Engineer: The target is the bacterial damage-inducible protein CinA: MTDSPTNFTPSQPSTVHHLAAQVVEACTAQGLRLGTAESTTGGLLGHLLVSVPGASKVFIGGVVAYHGHPKMNLLHVERATLKEYGSVNTHTTLAMAEGALEQLEVDIALAESGIASPTDNPDRPGGLYSLTMLHADSSEKSELVRISGDRSETMYGAAEILFGWVLEHIQNS

The starting design is a 73-residue minibinder: SILNEKMKARLLAMTPQNRMRLLKFLHRLAKRKGNSPEVRALLRVIEEMMRQAEAEMEAQAASGEDDDDDDFN

Here is the predicted structure of the unmutated complex.
Amino acid sequence: MTDSPTNFTPSQPSTVHHLAAQVVEACTAQGLRLGTAESTTGGLLGHLLVSVPGASKVFIGGVVAYHGHPKMNLLHVERATLKEYGSVNTHTTLAMAEGALEQLEVDIALAESGIASPTDNPDRPGGLYSLTMLHADSSEKSELVRISGDRSETMYGAAEILFGWVLEHIQNS
Amino acid sequence: SILNEKMKARLLAMTPQNRMRLLKFLHRLAKRKGNSPEVRALLRVIEEMMRQAEAEMEAQAASGEDDDDDDFN
């Protein structure tokens, strides 16, 4: 595709927990509901959000679609999309976000799909993540990102980027 | 807008089943926005797209013999 990955260096986990708190606070103030469609992060986005007191006002729920089957069956990602683009692609994470948006009936859906561990395939390096934020008003941000660090650090980095996009969206609205 | 040109393009690229699912959600969302002329116009567009998706699904069912490659055949 035309998407050269953007490089990203994760902050410390404490910073990401602070971002989650800011997301819950900002969404509460705006009356926004939030949902997640996770793959490689395995539930980390949801975990970070529910760790914030008051999260129930904002976070409706999430789907962990680690393999293709749950992407199709729970999020209604089309088989053709997965066959054509693979799991780590912005077409796929946009489809995951669309599924989460309507299934969870939220205002904002956050989706990710990535490769946490190093691979020998140069087209699928460790730390490669596709990330999407989709708002019910049709606002959308999607990027392919190279996140540095080990497995855990890349997962936190994905959360950091997505939470930052939510805050940026609310501030610019 | 919940139905800008980007969203319309995405909806049209979906299977009619997925398009209907998302349209049903957008319809509910639009109904919550009130009853202004702008909201009513939006609802009419959504409802027309829903009718088109339904017709496409009916056409697929009528030609179901080309049918899925699923092992259920």

Where does it sit?

Analyst: On an acidic surface spanning CinA's helix from Leu94 to Glu102 and the loops carrying His76, Glu78, Glu105 and Ala136 to Glu140. All structures and binding effects here are computed, not measured. Each mutant is compared with the parent, the best design so far.

Engineer: The binder's Arg10, in helix 1, lies against CinA's Leu94 and forms salt bridges with Glu98 and Glu140. What does Arg10Gln do?

Analyst: It is expected to reduce affinity sharply. No reliable bound arrangement emerges, probably because neutral glutamine cannot replace those charge pairs.

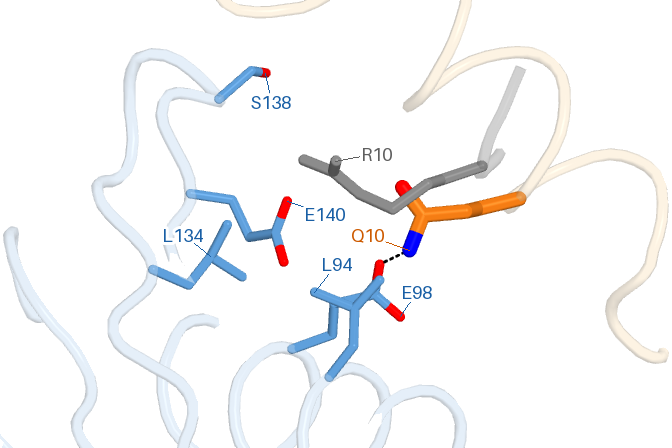
Arg10Gln near CinA's Leu94, Glu98 and Glu140, with the old side chain gray, the new one orange and target residues blue. Dashes in these pictures mark polar contacts in a single prediction; the discussion ignores those that don't recur across predictions.

Engineer: Arg21, in helix 2, rests on the target's His76. How about Arg21Leu?

Analyst: A large drop in affinity is expected, and the binder's placement becomes uncertain. Leucine may lack the reach and charge that suit this acidic surface.

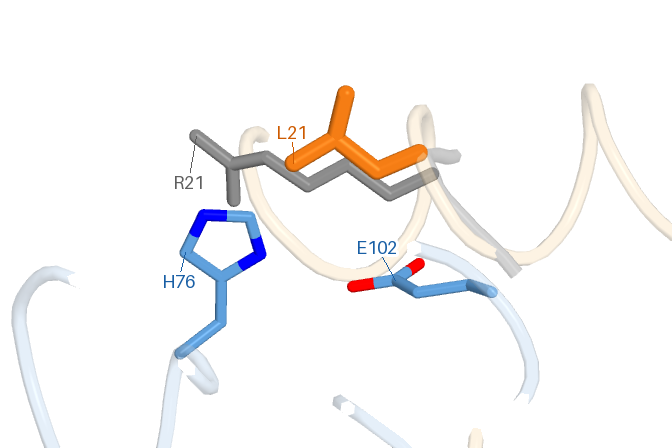
Arg21Leu beside the target's His76 and Glu102.

Engineer: Suppose Arg10Lys comes with Leu3Phe, in the opening loop, where leucine just grazes CinA's Ser138.

Analyst: The pair is expected to reduce affinity greatly, with no convincing complex. Lysine keeps the charge but lacks arginine's broad hydrogen-bonding tip; that may matter, though either swap could be responsible.

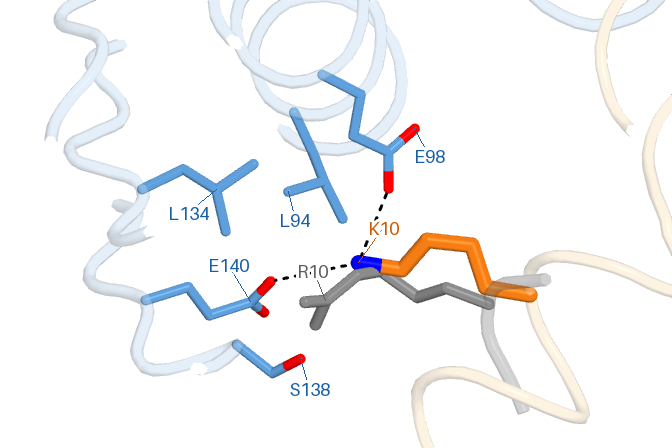
Arg10Lys near the target's Leu94, Glu98 and Glu140.

Engineer: And Arg10Glu with Arg21Lys, changing both the salt-bridging arginine and the one on CinA's His76?

Analyst: Expected affinity falls steeply, and no binding position is dependable. Glutamate would plausibly repel the target's Glu98 and Glu140, so lysine's own effect is unclear.

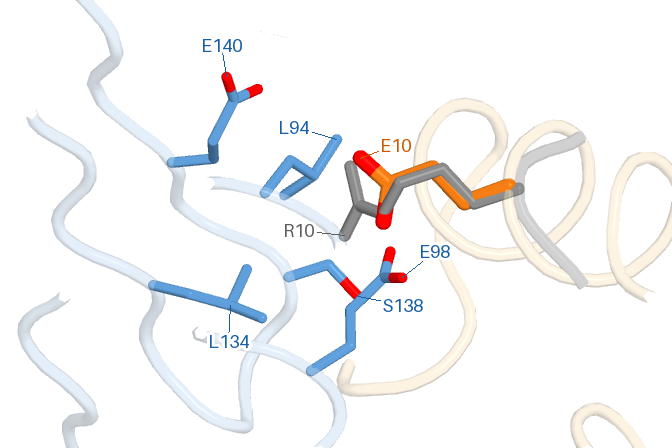
Arg10Glu, overlaid on the parent's pose, near the target's Glu98 and Glu140.

Engineer: What if Arg21Trp alone changes that contact with His76?

Analyst: That is expected to reduce affinity severely, again without a settled complex. Neither leucine nor a large ring substitutes, suggesting this position needs more than hydrophobic bulk.

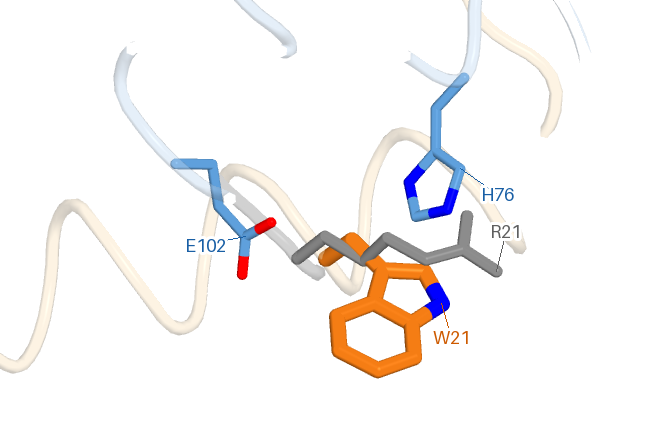
Arg21Trp beside the target's His76 and Glu102.

Engineer: Leu26, in helix 2, only brushes CinA's Ala136. What about Leu26Tyr?

Analyst: This swap is expected to enhance affinity, and it joins the parent. Tyrosine packs against Ala136, probably filling space leucine leaves open. The binder's Arg10 and Leu22 now pack against the target's Glu98, with Leu22 also meeting Glu102, while the binder's Met14 leaves Glu98.

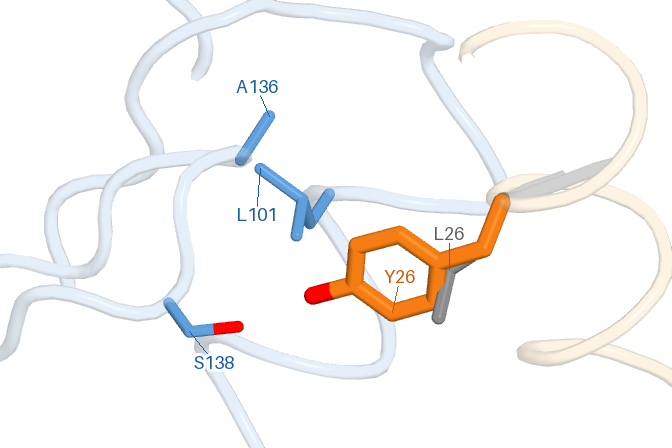
Leu26Tyr near the target's Leu101, Ala136 and Ser138.

Engineer: Ile2's backbone hydrogen-bonds to CinA's Ser138, and Leu22, in helix 2, lies on Glu98 and Glu102. How do Ile2Ser and Leu22Glu fare together?

Analyst: They are expected to reduce affinity heavily, leaving no trustworthy pose. Placing an acid between two target acids is the likelier cause, but the swaps aren't separated.

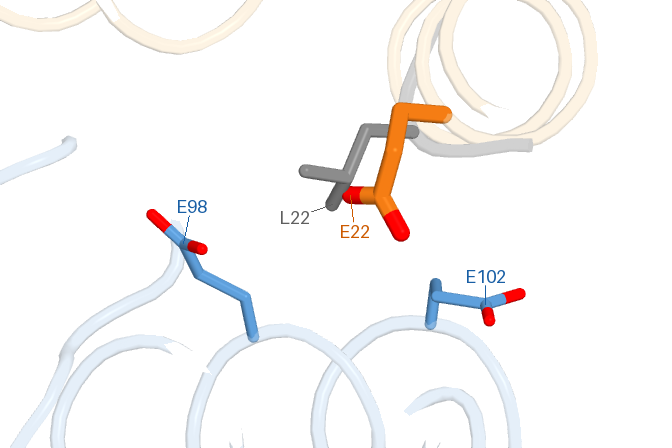
Leu22Glu, overlaid on the parent's pose, near the target's Glu98 and Glu102.

Engineer: With Tyr26 sitting against the target's Ala136, what follows from Tyr26Val?

Analyst: A large loss of affinity is expected. Valine makes no lasting contact with CinA and is presumably too short.

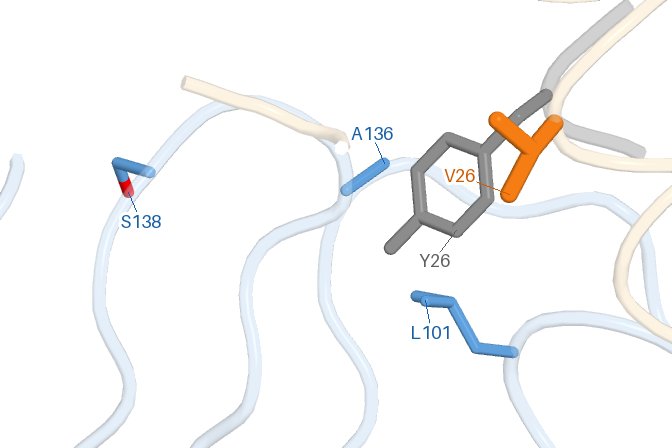
Tyr26Val near the target's Leu101, Ala136 and Ser138.

Engineer: Take Ile2Thr alone, at that backbone bond to CinA's Ser138.

Analyst: It is expected to leave affinity about the same, so the parent stays. Threonine only skims the target's Asp137 and Ser138, suggesting that the bond contributes little.

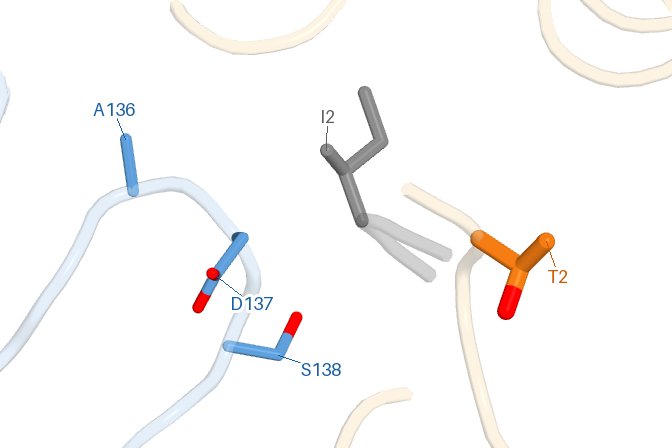
Ile2Thr beside the target's Asp137 and Ser138.

Engineer: Met7, in helix 1, also leans on the target's Ser138. And Met7Arg?

Analyst: Affinity is expected to rise, and the swap is carried forward. Arginine hydrogen-bonds to the backbone of CinA's His135, Ala136 and Ser138, likely gripping carbonyl oxygens as methionine cannot. The binder's Lys33 also gains a salt bridge with the target's Asp137.

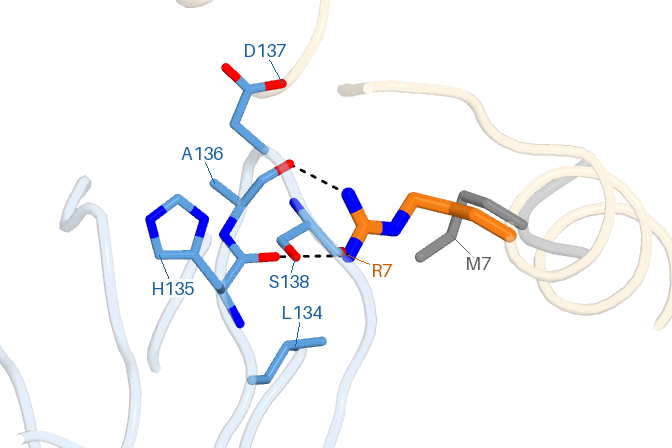
Met7Arg near the target's His135, Ala136 and Ser138.

Engineer: Back to Leu22, lying across CinA's Glu98 and Glu102. What does Leu22Val give?

Analyst: It is expected to reduce affinity substantially. Valine keeps Glu98 but loses Glu102, probably for lack of reach. The binder's Leu29 also leaves the target's Ala136, and new polar contacts from Arg10 and Tyr26 apparently don't compensate.

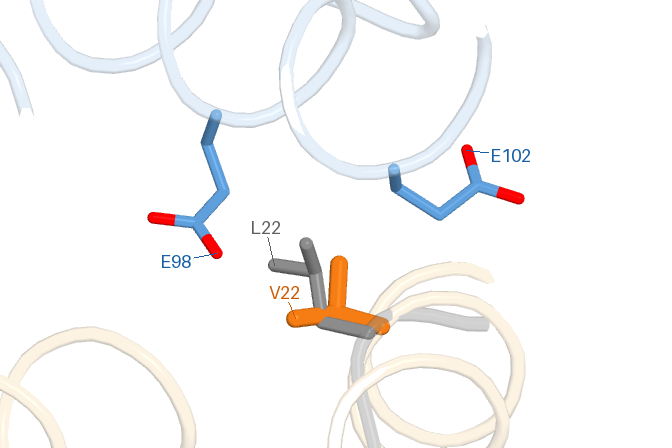
Leu22Val beside the target's Glu98 and Glu102.

Engineer: And Leu22Ile, against the same glutamates?

Analyst: Expected affinity drops, though less than with valine. Isoleucine also misses Glu102, and the binder's Arg7 and Arg10 replace Lys6 in pairing with the target's Glu140. Since isoleucine matches leucine's size, branching close to the backbone seems to be the problem.

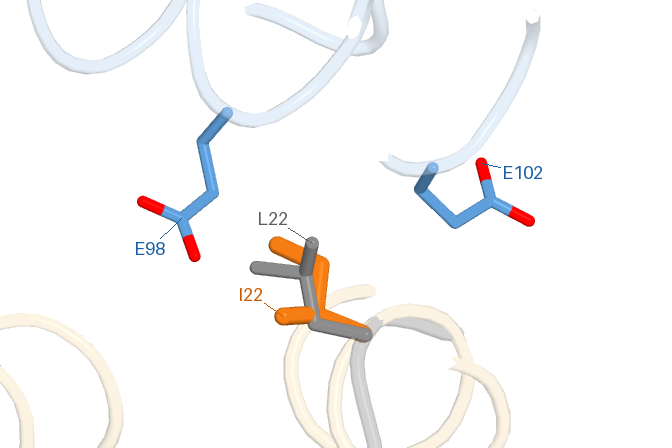
Leu22Ile beside the target's Glu98 and Glu102.

Engineer: In this parent, Arg10 packs against CinA's Leu94 and Glu98 and pairs with Glu98's charge. What does Arg10Gln do here?

Analyst: It is expected to reduce affinity strongly here too. Glutamine hardly reaches the target's Leu94 and Glu140. The binder's Arg7 turns to Glu98, abandoning its bonds to His135 and Ala136, and Lys33 loses Asp137. Arg10 apparently frees Arg7 to hold that loop.

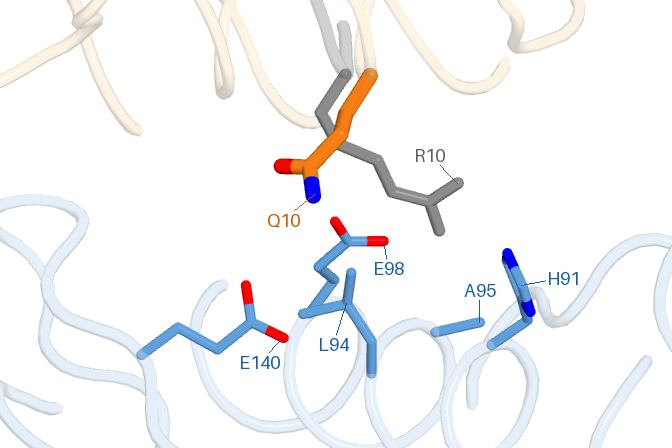
Arg10Gln near the target's Leu94, Glu98 and Glu140.

Engineer: Ser1 makes a backbone bond with CinA's Asp137, and Asn18, in helix 2, hydrogen-bonds to Glu78. What about Ser1Tyr with Asn18Gln?

Analyst: Together they are expected to reduce affinity by a wide margin. Both bonds disappear: tyrosine just grazes the target's Asp137 and Ser138, and glutamine His76 and Glu78. The longer amide may overshoot, but either swap could account for the loss.

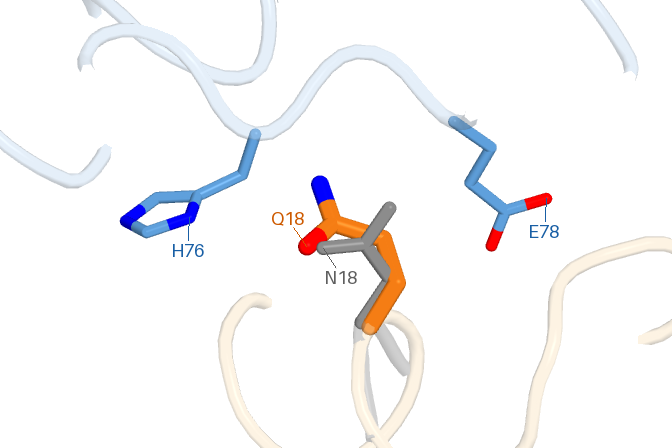
Asn18Gln beside the target's His76 and Glu78.

Engineer: Tyr26 now rests on the target's Leu101. How does Tyr26Glu compare?

Analyst: Affinity is expected to fall a long way. Glutamate scarcely meets CinA's Ala136, and a charge probably suits this nonpolar patch poorly. The binder's Arg7 again trades His135 and Ala136 for Glu98, while its Phe72 picks up the target's Met72 and Arg79.

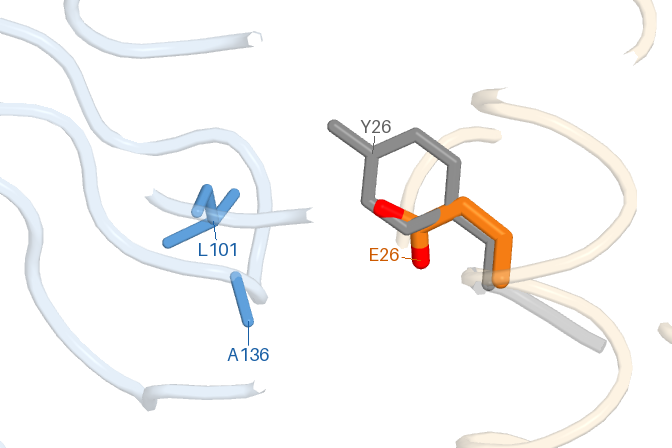
Tyr26Glu near the target's Leu101 and Ala136.

Engineer: Thr15, between the helices, packs against CinA's Glu78 and hydrogen-bonds to it through backbone and side chain. Leu29, in helix 2, touches Ala136. What about Thr15Leu with Leu29Tyr?

Analyst: The combination is expected to enhance affinity, and both enter the parent. Leu15 keeps the backbone bond and packing, losing the side-chain bond. Tyr29 covers the target's Ala136 and Asp107 and hydrogen-bonds to Asp107, while Tyr26 regains Ala136. The added reach could explain the gain, but neither swap is tested alone.

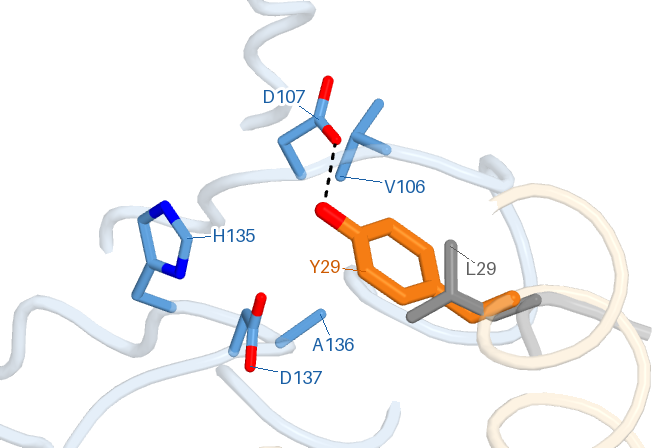
Leu29Tyr near the target's Asp107 and Ala136.

Engineer: Asn18 bonds to CinA's Glu78 and the backbone of His76, while the binder's Phe72, in its tail, lies on the target's Met72 and Arg79. And Asn18Asp with Phe72Tyr?

Analyst: These are expected to reduce affinity, so the parent stands. Aspartate loses the hydrogen bonds and puts a negative charge beside Glu78, and tyrosine finds no stable contact. Repulsion is plausible, though the tail may contribute too.

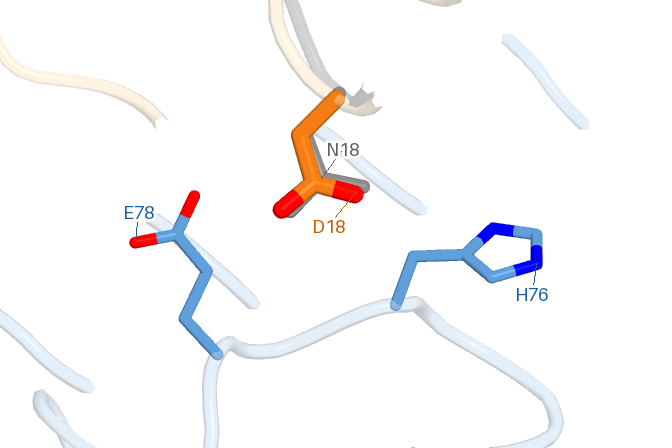
Asn18Asp beside the target's His76 and Glu78.

Engineer: Which design comes out best overall?

Analyst: The one carrying Met7Arg, Thr15Leu, Leu26Tyr and Leu29Tyr. It is expected to enhance affinity greatly over the start, and its interface is predicted with confidence.

Its sequence is: SILNEKRKARLLAMLPQNRMRLLKFYHRYAKRKGNSPEVRALLRVIEEMMRQAEAEMEAQAASGEDDDDDDFN

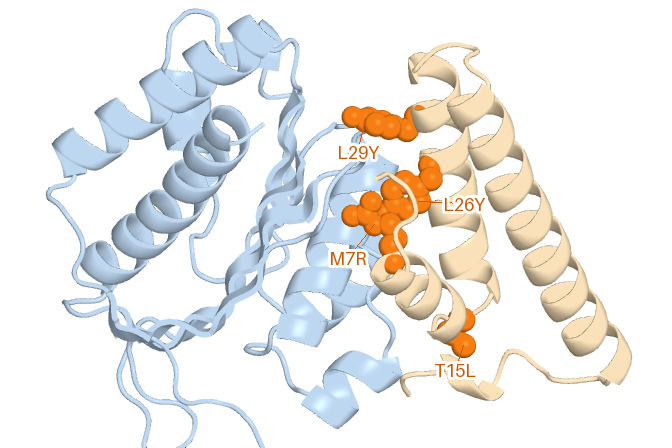
The final complex, with CinA pale blue, the binder pale orange and side chains that differ from the start as orange spheres.

Engineer: So what does CinA want from a binder?

Analyst: The predictions favor positive side chains along its acidic surface. Arg10 pairs with the target's Glu98, Arg21 lies on His76 and pairs with Glu102, and Arg7 holds the backbone at His135, Ala136 and Ser138. The binder's Lys6, Arg28 and Lys33 add salt bridges to Glu140, Glu105 and Asp137, though none is varied.

They also favor aromatic rings over CinA's Leu101 and Ala136, supplied by Tyr26 and the unvaried Phe25, with Tyr29 extending to Asp107. Leucine fits best at binder position 22, spanning the target's Glu98 and Glu102. Near Glu78, the favored design has a small neutral hydrogen-bond donor, Asn18, and a backbone bond from position 15.

They argue against replacing Arg10 or Arg21, using valine or isoleucine at position 22, and shrinking or charging position 26. Acids facing CinA's glutamates also look best avoided, although that evidence comes from paired swaps.